# Fitting a minibinder to an AB hydrolase-1 domain

The starting design was an 83-residue minibinder with two helices and a strand, laid against the AB hydrolase-1 domain-containing protein of Brugia timori. Every structure here was modelled, and every effect on binding came from calculation rather than measurement.

Target sequence: MWRSKTVRPTEGTFLAGGYEIFFRETVPPQEVIYKGTILLIHGQSFSSSTWLENSTMQVFSAAGYRCLAFDMPGCGKTGGPTVSDSKKAEIIPLAMHALELETVIFFS

Starting binder: LSERARERRRLIREQIRDLREYLRYLRRRLREAERNGASPRRIRQLRDLIRAVEEAIEILKEEENSPSGGPVTVVLYLPGFNQ

Modelled complex:
């Protein structure tokens, strides 16, 4: 099985809903054909680091996906107090807009 | 179907295939974790991730049947976010 030696995450912030939101990004290695974008949203009591710790971002980027994960307010490296579930639902489309992601959002 | 619609369907099928491969890996990891007596927190995390991937596949299947639409961003999330 062949794969790229390393998929290194990068970090940044964006403004959404009045918050400065911390995010992580992994991209496919140069030789791998781009297949699409995956947005990874952590659960309650977690953070975007979960997706690196369980290797999800690395595996998918090696397979051709741009992976993005951000910290909800009060989680991980995003400051402020935690927010209600309804506020979290408002932040997701704002984050997609700030990250210039495509038009379709899927929720479970 | 137009050429663009056929190509979009092909890409979505490839995305589903990649997610199914990841799902098989996660299910193996869950079985190993259960057999090895991993913590309840670790087991719950694996189950939640499996459920999220399963749901993403179902959403992509619905998109595959759409006659039009733009590129699709796949969203995976862990439980406890939605009410």
């Amino acid at each position: 099985m062949w794969r790229s030696k390393t998929v290194r995450p990068t970090e940044g912030t964006f403004l959404a809903g009045g918050y400065e939101i911390f995010f992580r990004e992994t991209v496919p290695p140069q030789e791998v054909i781009y297949k699409g974008t995956i947005l990874l949203i952590h659960g309650q009591s977690f953070s975007s680091s979960t997706w690196l710790e369980n290797s999800t971002m690395q595996v998918f980027s090696a397979a051709g996906y741009r992976c993005l994960a951000f910290d909800m307010p009060g989680c991980g490296k995003t400051g402020g107090p935690t927010v209600s579930d309804s506020k979290k639902a408002e932040i997701i489309p704002l984050a997609m807009h700030a990250l210039e992601l495509e038009t379709v959002i899927f929720f479970s | 179907l137009s050429e663009r619609a056929r190509e979009r369907r092909r890409l979505i099928r490839e995305q589903i295939r990649d997610l199914r491969e990841y799902l098989r890996y996660l299910r193996r990891r869950l079985r190993e974790a259960e057999r090895n007596g991993a913590s309840p927190r670790r087991i719950r995390q694996l189950r939640d991730l499996i459920r999220a991937v399963e749901e993403a596949i179902e959403i992509l299947k619905e998109e595959e049947n759409s006659p039009s639409g733009g590129p699709v961003t796949v969203v995976l999330y862990l439980p406890g976010f939605n009410q």

The binder's strand paired backbone to backbone with the target strand at T37, L39 and I41. Its first helix offered polar side chains to target K35 and Y65, and larger ones to target T56 and F60. Its second helix reached target F46, W51, F106 and S108. Each round mutated the incumbent, the best binder up to that point.

## Round 1: position 14

We began with E to N at position 14, where the glutamate formed a salt bridge with target K35. Computed binding went down. The asparagine only grazed target Y65; shorter and uncharged, it was probably a poorer partner for the lysine.

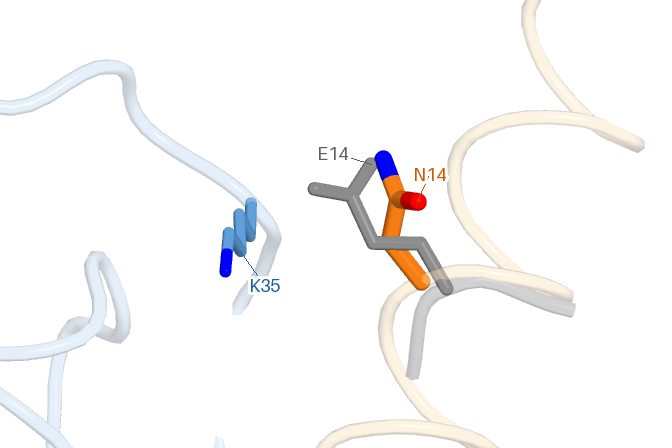
E to N at position 14 beside target K35, with the old side chain gray, the new one orange and the target blue. The close-ups each come from a single predicted structure, whose polar contacts are dashed; the text counts only contacts that most of the models share.

## Round 2: position 15

Next came Q to L at position 15. The glutamine hydrogen-bonded to the backbone of target K35 and rested against target Y65. The variant was predicted to bind worse. It could not be placed reliably, perhaps because a leucine side chain cannot make that hydrogen bond.

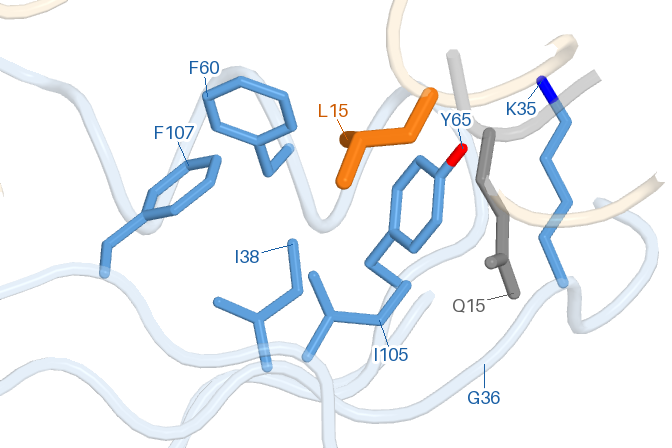
Q to L at position 15, with target residues including K35, F60 and Y65.

## Round 3: positions 11, 49 and 63

This round combined L to T at position 11, L to M at position 49 and E to W at position 63. L11 touched target K35, L49 touched target W51, and E63 brushed target V104.

A weaker binder was expected. T11 kept its contact and W63 met target T103 and V104, but M49 found no steady partner. Binder Y22 also lost its hydrogen bond to target T56, and the second helix let go of target F46. These losses may have outweighed the gains.

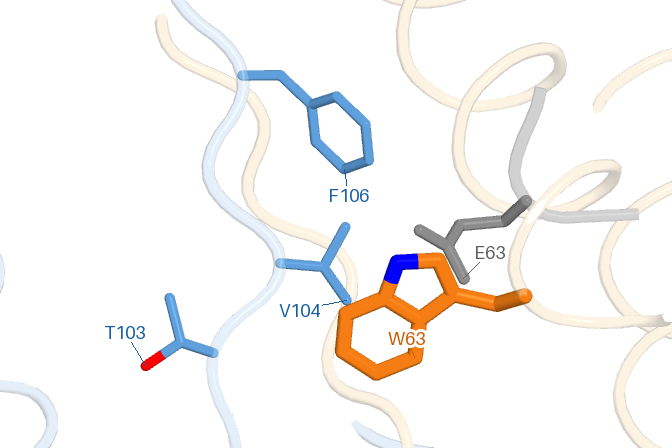
E to W at position 63, with target T103, V104 and F106.

## Round 4: positions 41, 63 and 75

The mutations were R to Q at position 41, E to D at position 63 and V to P at position 75. R41 leaned on target F46, E63 skimmed target V104, and V75 sat against target L39 and I41.

Computed binding fell sharply, and no dependable pose emerged. Proline fits poorly within a strand, which made it a suspect, though it was not tested alone.

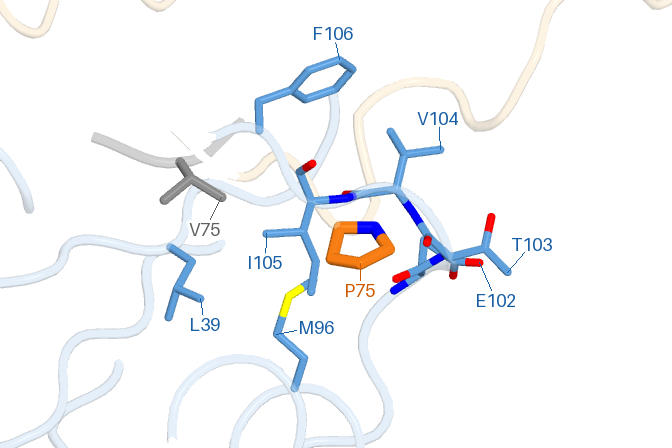
V to P at position 75, overlaid on the earlier pose, with target residues including L39, V104 and I105.

## Round 5: positions 15, 78 and 81

Here we had Q to R at position 15, L to I at position 78 and F to D at position 81. Q15 bonded to the backbone of target K35, L78 paired with target I41 and touched target W51, and F81 had no lasting contact.

The prediction was for much worse binding. With the placement uncertain, contacts could not explain the drop.

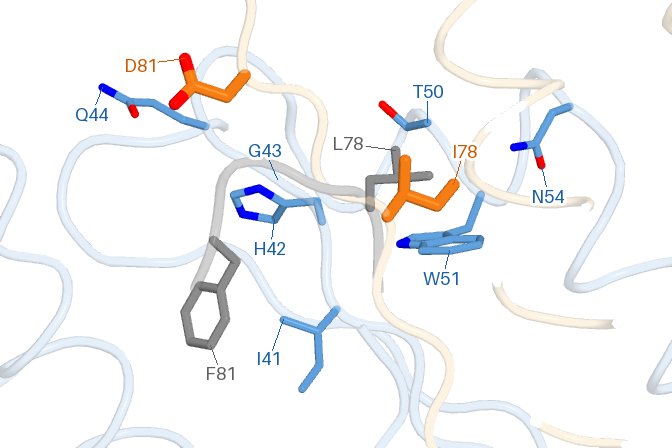
L to I at position 78 and F to D at position 81, with target residues including I41, Q44 and W51.

## Round 6: positions 11, 63 and 76

This variant carried L to K at position 11, E to P at position 63 and L to Y at position 76. L11 lay against target K35 and E63 grazed target V104. L76 nestled against target I38 and L40 while its backbone paired with the target strand.

It was expected to be a far weaker binder, and its pose was unresolved. Lysine beside lysine, proline in a helix and a bulky ring at the strand junction were all plausible causes.

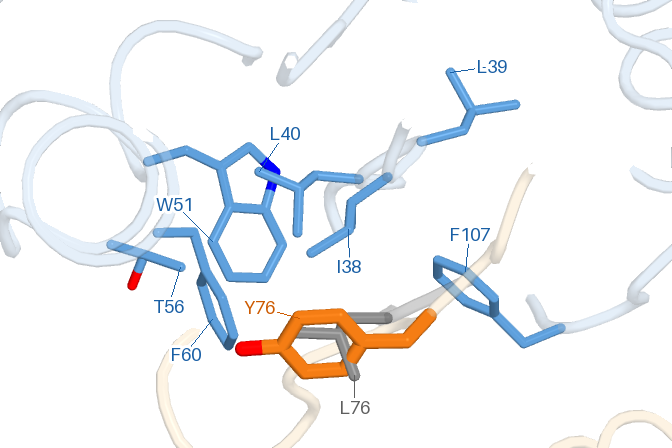
L to Y at position 76, with target residues including I38, L40 and F60.

## Round 7: positions 73 and 83

T to V at position 73 came with Q to E at position 83. T73 touched target T37 and M96, while Q83 had no steady partner.

Computed binding declined. V73 kept T37 but lost M96, E83 remained unengaged, and the binder picked up contacts with target I105 and F107. This mixed picture offered no clear explanation.

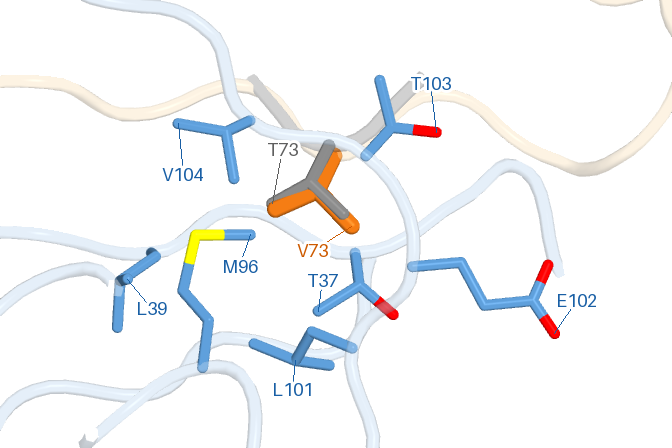
T to V at position 73, with target residues including T37, M96 and L101.

## Round 8: positions 19, 45 and 73

The mutations were L to F at position 19, Q to M at position 45 and, again, T to V at position 73. L19 touched target F60, Q45 touched target F46, and T73 touched target T37 and M96.

This design was predicted to bind better and became the incumbent, carrying all three forward. F19 spanned target I38 and F60, M45 brushed target N54, and V73 met target L101. Binder Y22 added target W2 and V59. The larger ring at 19 may have filled the hydrophobic patch more fully, but no mutation was isolated.

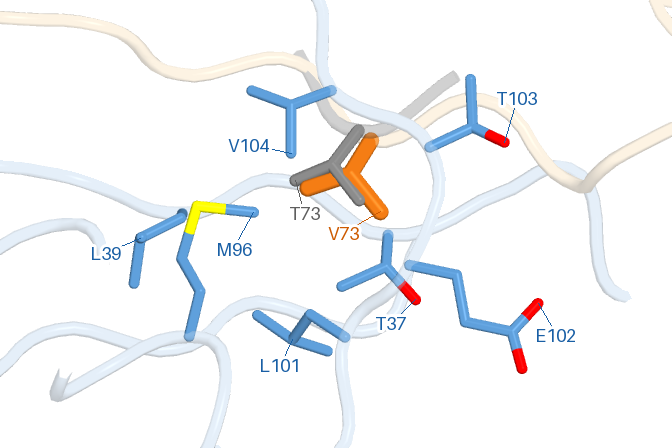
T to V at position 73, with target residues including T37, L101 and T103.

## Round 9: position 25

Then came Y to Q at position 25, where the tyrosine lay against target W2. Computed binding went up, and Q25 joined the incumbent. The glutamine made only glancing contact with target W2 and V59, and binder Y22 left W2, but binder R29 gained a hydrogen bond to the backbone of target N54. Removing the ring possibly let the helix settle differently.

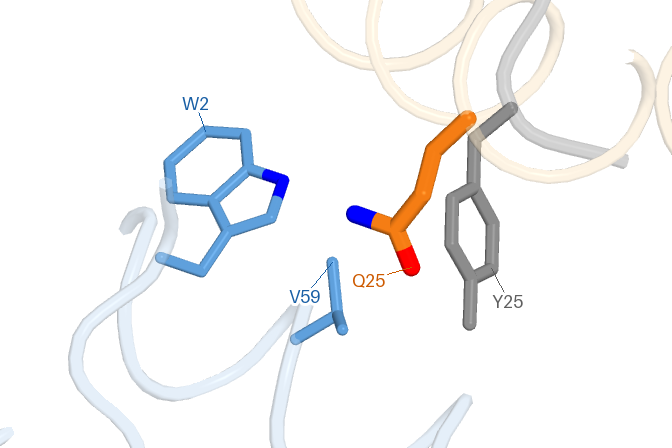
Y to Q at position 25, with target W2 and V59.

## Round 10: positions 18 and 29

This round paired D to S at position 18 with R to K at position 29. D18 made a salt bridge with target K35 and a hydrogen bond to target Y65; R29 bonded to the backbone of target N54.

The expectation was a much weaker binder. No reliable pose was found. Serine lacks the charge and lysine has less reach than arginine, so either anchor might have failed.

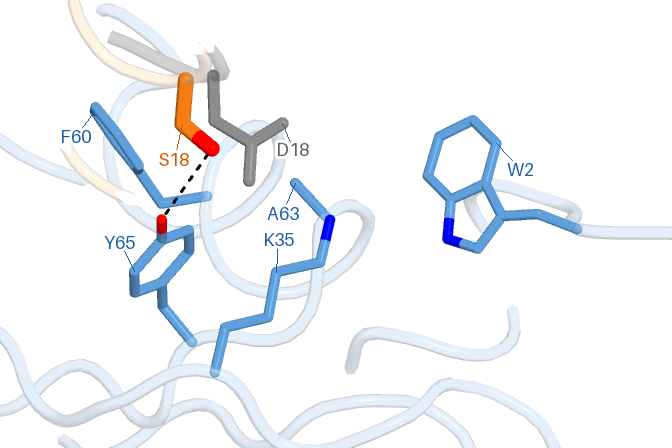
D to S at position 18, with target residues including K35, F60 and Y65.

## Round 11: positions 29 and 76

R to Y at position 29 accompanied L to T at position 76. R29 held the backbone of target N54, and L76 touched target I38 and L40 from within the strand pairing.

Computed binding dropped steeply. The pose shifted: Y29 had no stable contact, and T76 lay against target F106, its pairing gone. Threonine may have been too small and polar for the leucine's site, though Y29 could have contributed.

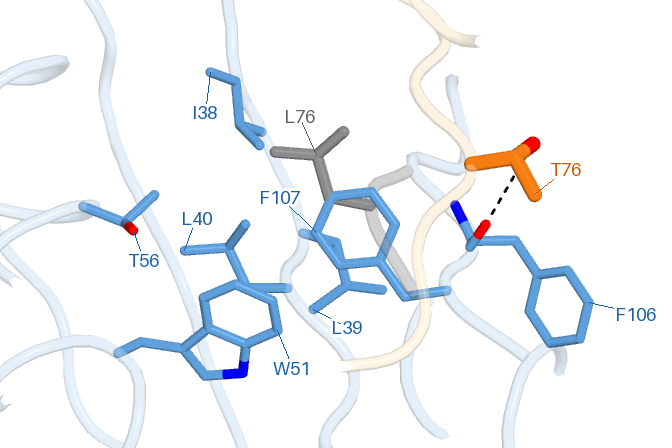
L to T at position 76, with target residues including I38, L40 and F106.

## Round 12: position 61

K to E at position 61 reversed a charge that had no steady contact with the target. Predicted binding was about the same, and the incumbent stayed. The glutamate found no partner either, presumably lying too far from the interface to matter.

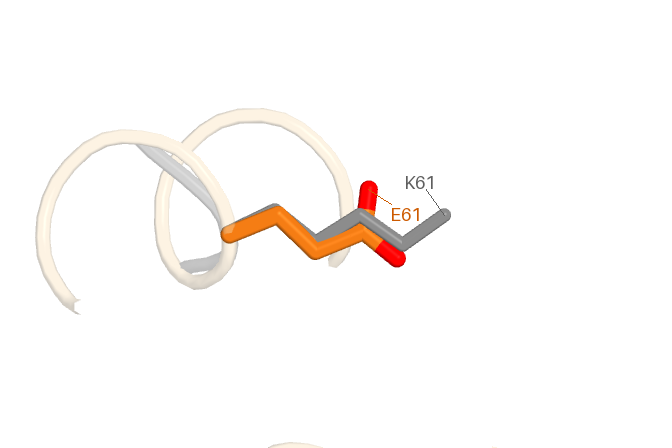
K to E at position 61, with no target residue near enough to draw.

## Round 13: positions 22 and 41

Y to H at position 22 came with R to W at position 41. Y22 hydrogen-bonded to target T56 and covered target V59 and F60, whereas R41 just reached target F46.

The pair was predicted to bind far worse. W41 rested on F46, and H22 kept V59 and F60 but lost T56. Histidine was probably too short to stand in for the tyrosine hydroxyl, although the tryptophan's effect could not be separated.

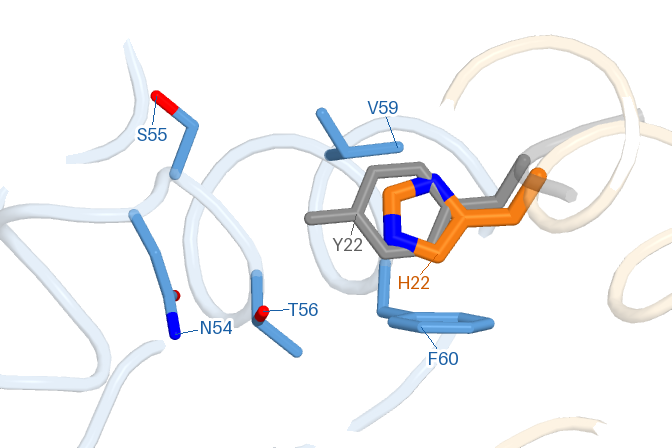
Y to H at position 22, with target residues including T56, V59 and F60.

## Round 14: positions 15 and 73

The mutations were Q to R at position 15 and V to T at position 73. Q15 bonded to the backbone of target K35 and touched target Y65; V73 touched target T103.

Computed binding went down. T73 met target T37 and V104 and formed a backbone bond with target I105. R15 kept Y65 but lost the hydrogen bond, and binder L11 left K35. As in round 2, the glutamine's bond may have been hard to replace.

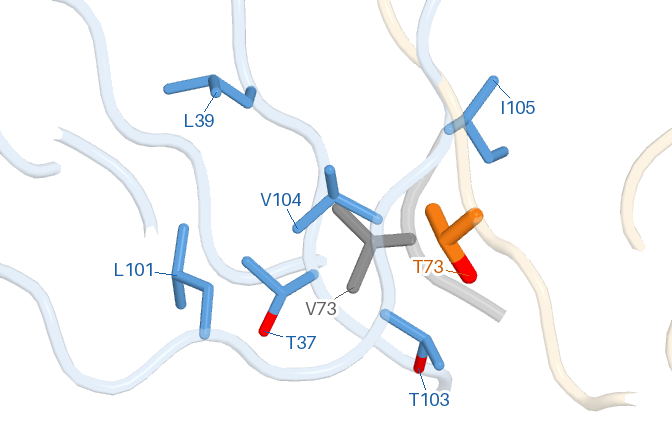
V to T at position 73, with target residues including T37, V104 and I105.

## Round 15: position 49

L to A at position 49 trimmed a side chain that rested on target W51. The variant was expected to be a far weaker binder. The alanine only brushed target N54, and binder L78 lost its backbone bond to target G43, despite new contacts elsewhere. Methionine had also lost W51 in round 3, suggesting that leucine's shape mattered along with its hydrophobicity.

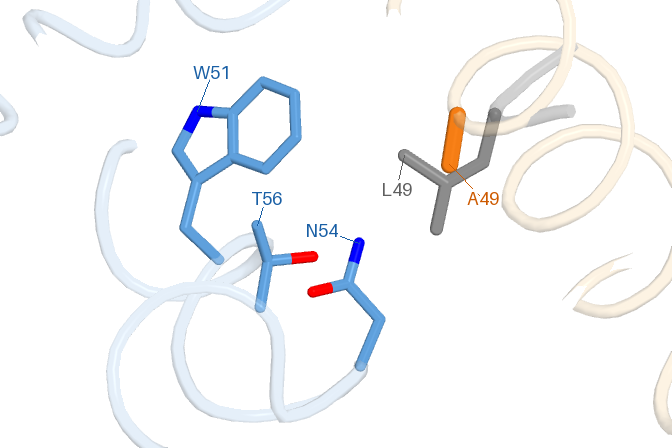
L to A at position 49, with target W51, N54 and T56.

## Round 16: position 52

A to S at position 52 added a hydroxyl to a residue with no regular target partner. Computed binding barely moved, and the mutation was not kept. The serine also stayed clear of the target, and contacts exchanged around target I105 and F106 apparently mattered little.

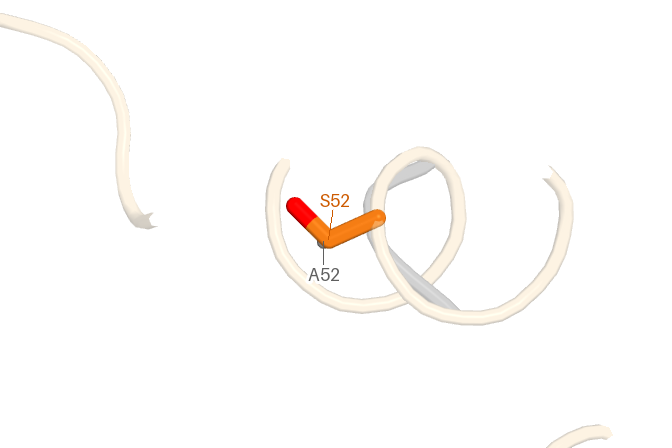
A to S at position 52, with no target residue close enough to show.

## Round 17: positions 81 and 83

In the binder's tail, F to P at position 81 came with Q to E at position 83. F81 skimmed target Q44 and S45, and Q83 had no lasting contact.

This design was predicted to bind much better and took over as incumbent. P81 settled against target S45, while E83 touched target G43 and Q44 and hydrogen-bonded to the Q44 backbone. Since E83 had found no partner in round 7, the proline may have stiffened the tail into position, though other residues differed too.

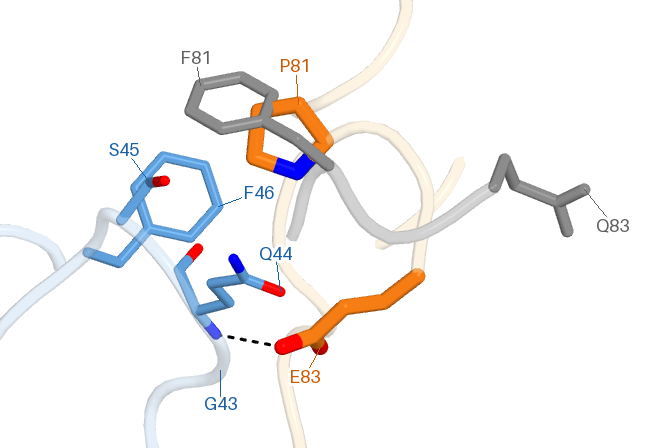
F to P at position 81 and Q to E at position 83, with target G43, Q44, S45 and F46.

## Round 18: position 18

D to V at position 18 replaced the aspartate that bridged target K35 and Y65. Computed binding fell a long way. The valine lay against target F60, A63 and Y65, but the salt bridge and hydrogen bond vanished, and binder L11 and Q15 lost their hold on K35. Consistent with round 10, the carboxylate seemed to anchor this whole polar cluster.

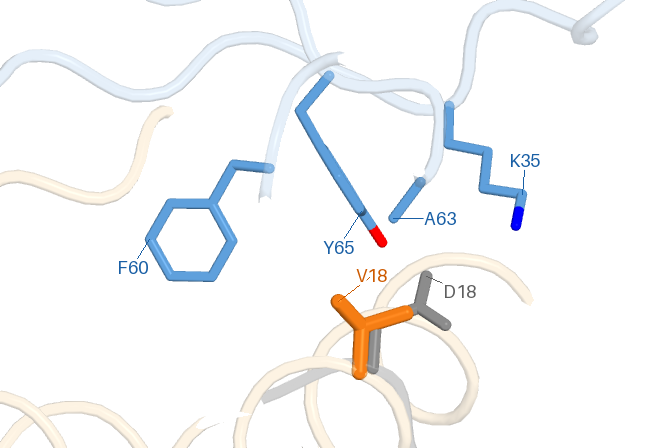
D to V at position 18, with target K35, F60, A63 and Y65.

## What this target wants from a binder

The best design came from round 17. It carried F19, Q25, M45, V73, P81 and E83, had a confidently modelled interface, and was predicted to bind far better than the start.

Final binder: LSERARERRRLIREQIRDFREYLRQLRRRLREAERNGASPRRIRMLRDLIRAVEEAIEILKEEENSPSGGPVVVVLYLPGPNE

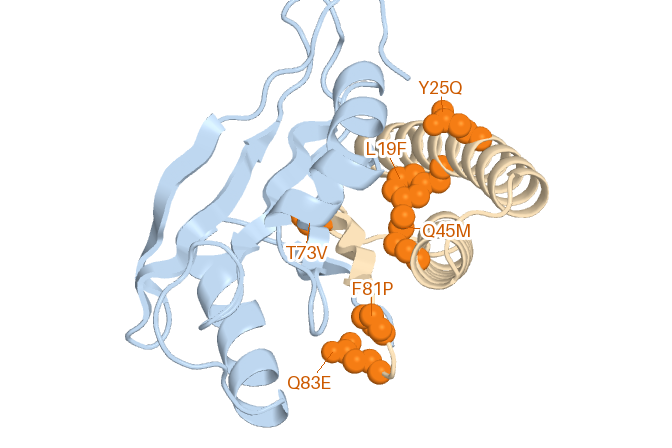
The final complex, with the target pale blue, the binder pale orange and side chains changed from the start as orange spheres.

The predictions favored an intact binder strand from 73 to 78, paired with the target strand from T37 to G43, with valine at 75 and leucine at 76 against hydrophobic neighbors. Beyond it, they favored P81 and E83 together against the target's G43 to S45 loop.

Around target K35 and Y65, they favored polar side chains, especially aspartate at binder position 18 and glutamine at 15. Glutamate beat asparagine at 14, although its salt bridge was absent from the final model. Aromatic rings suited the patch around target F60, with binder F19 reaching I38 and binder Y22 bonding to T56. Leucine at 49 suited target W51, and glutamine was preferred to tyrosine at 25, with binder R29 reaching the backbone of target N54.

The predictions argued against removing the charge at 18, swapping out the glutamine at 15 or shrinking the leucine at 49. Less certainly, because those mutations came in combinations, they also disfavored replacing binder Y22, R29 or L76, and putting proline into the paired strand or second helix.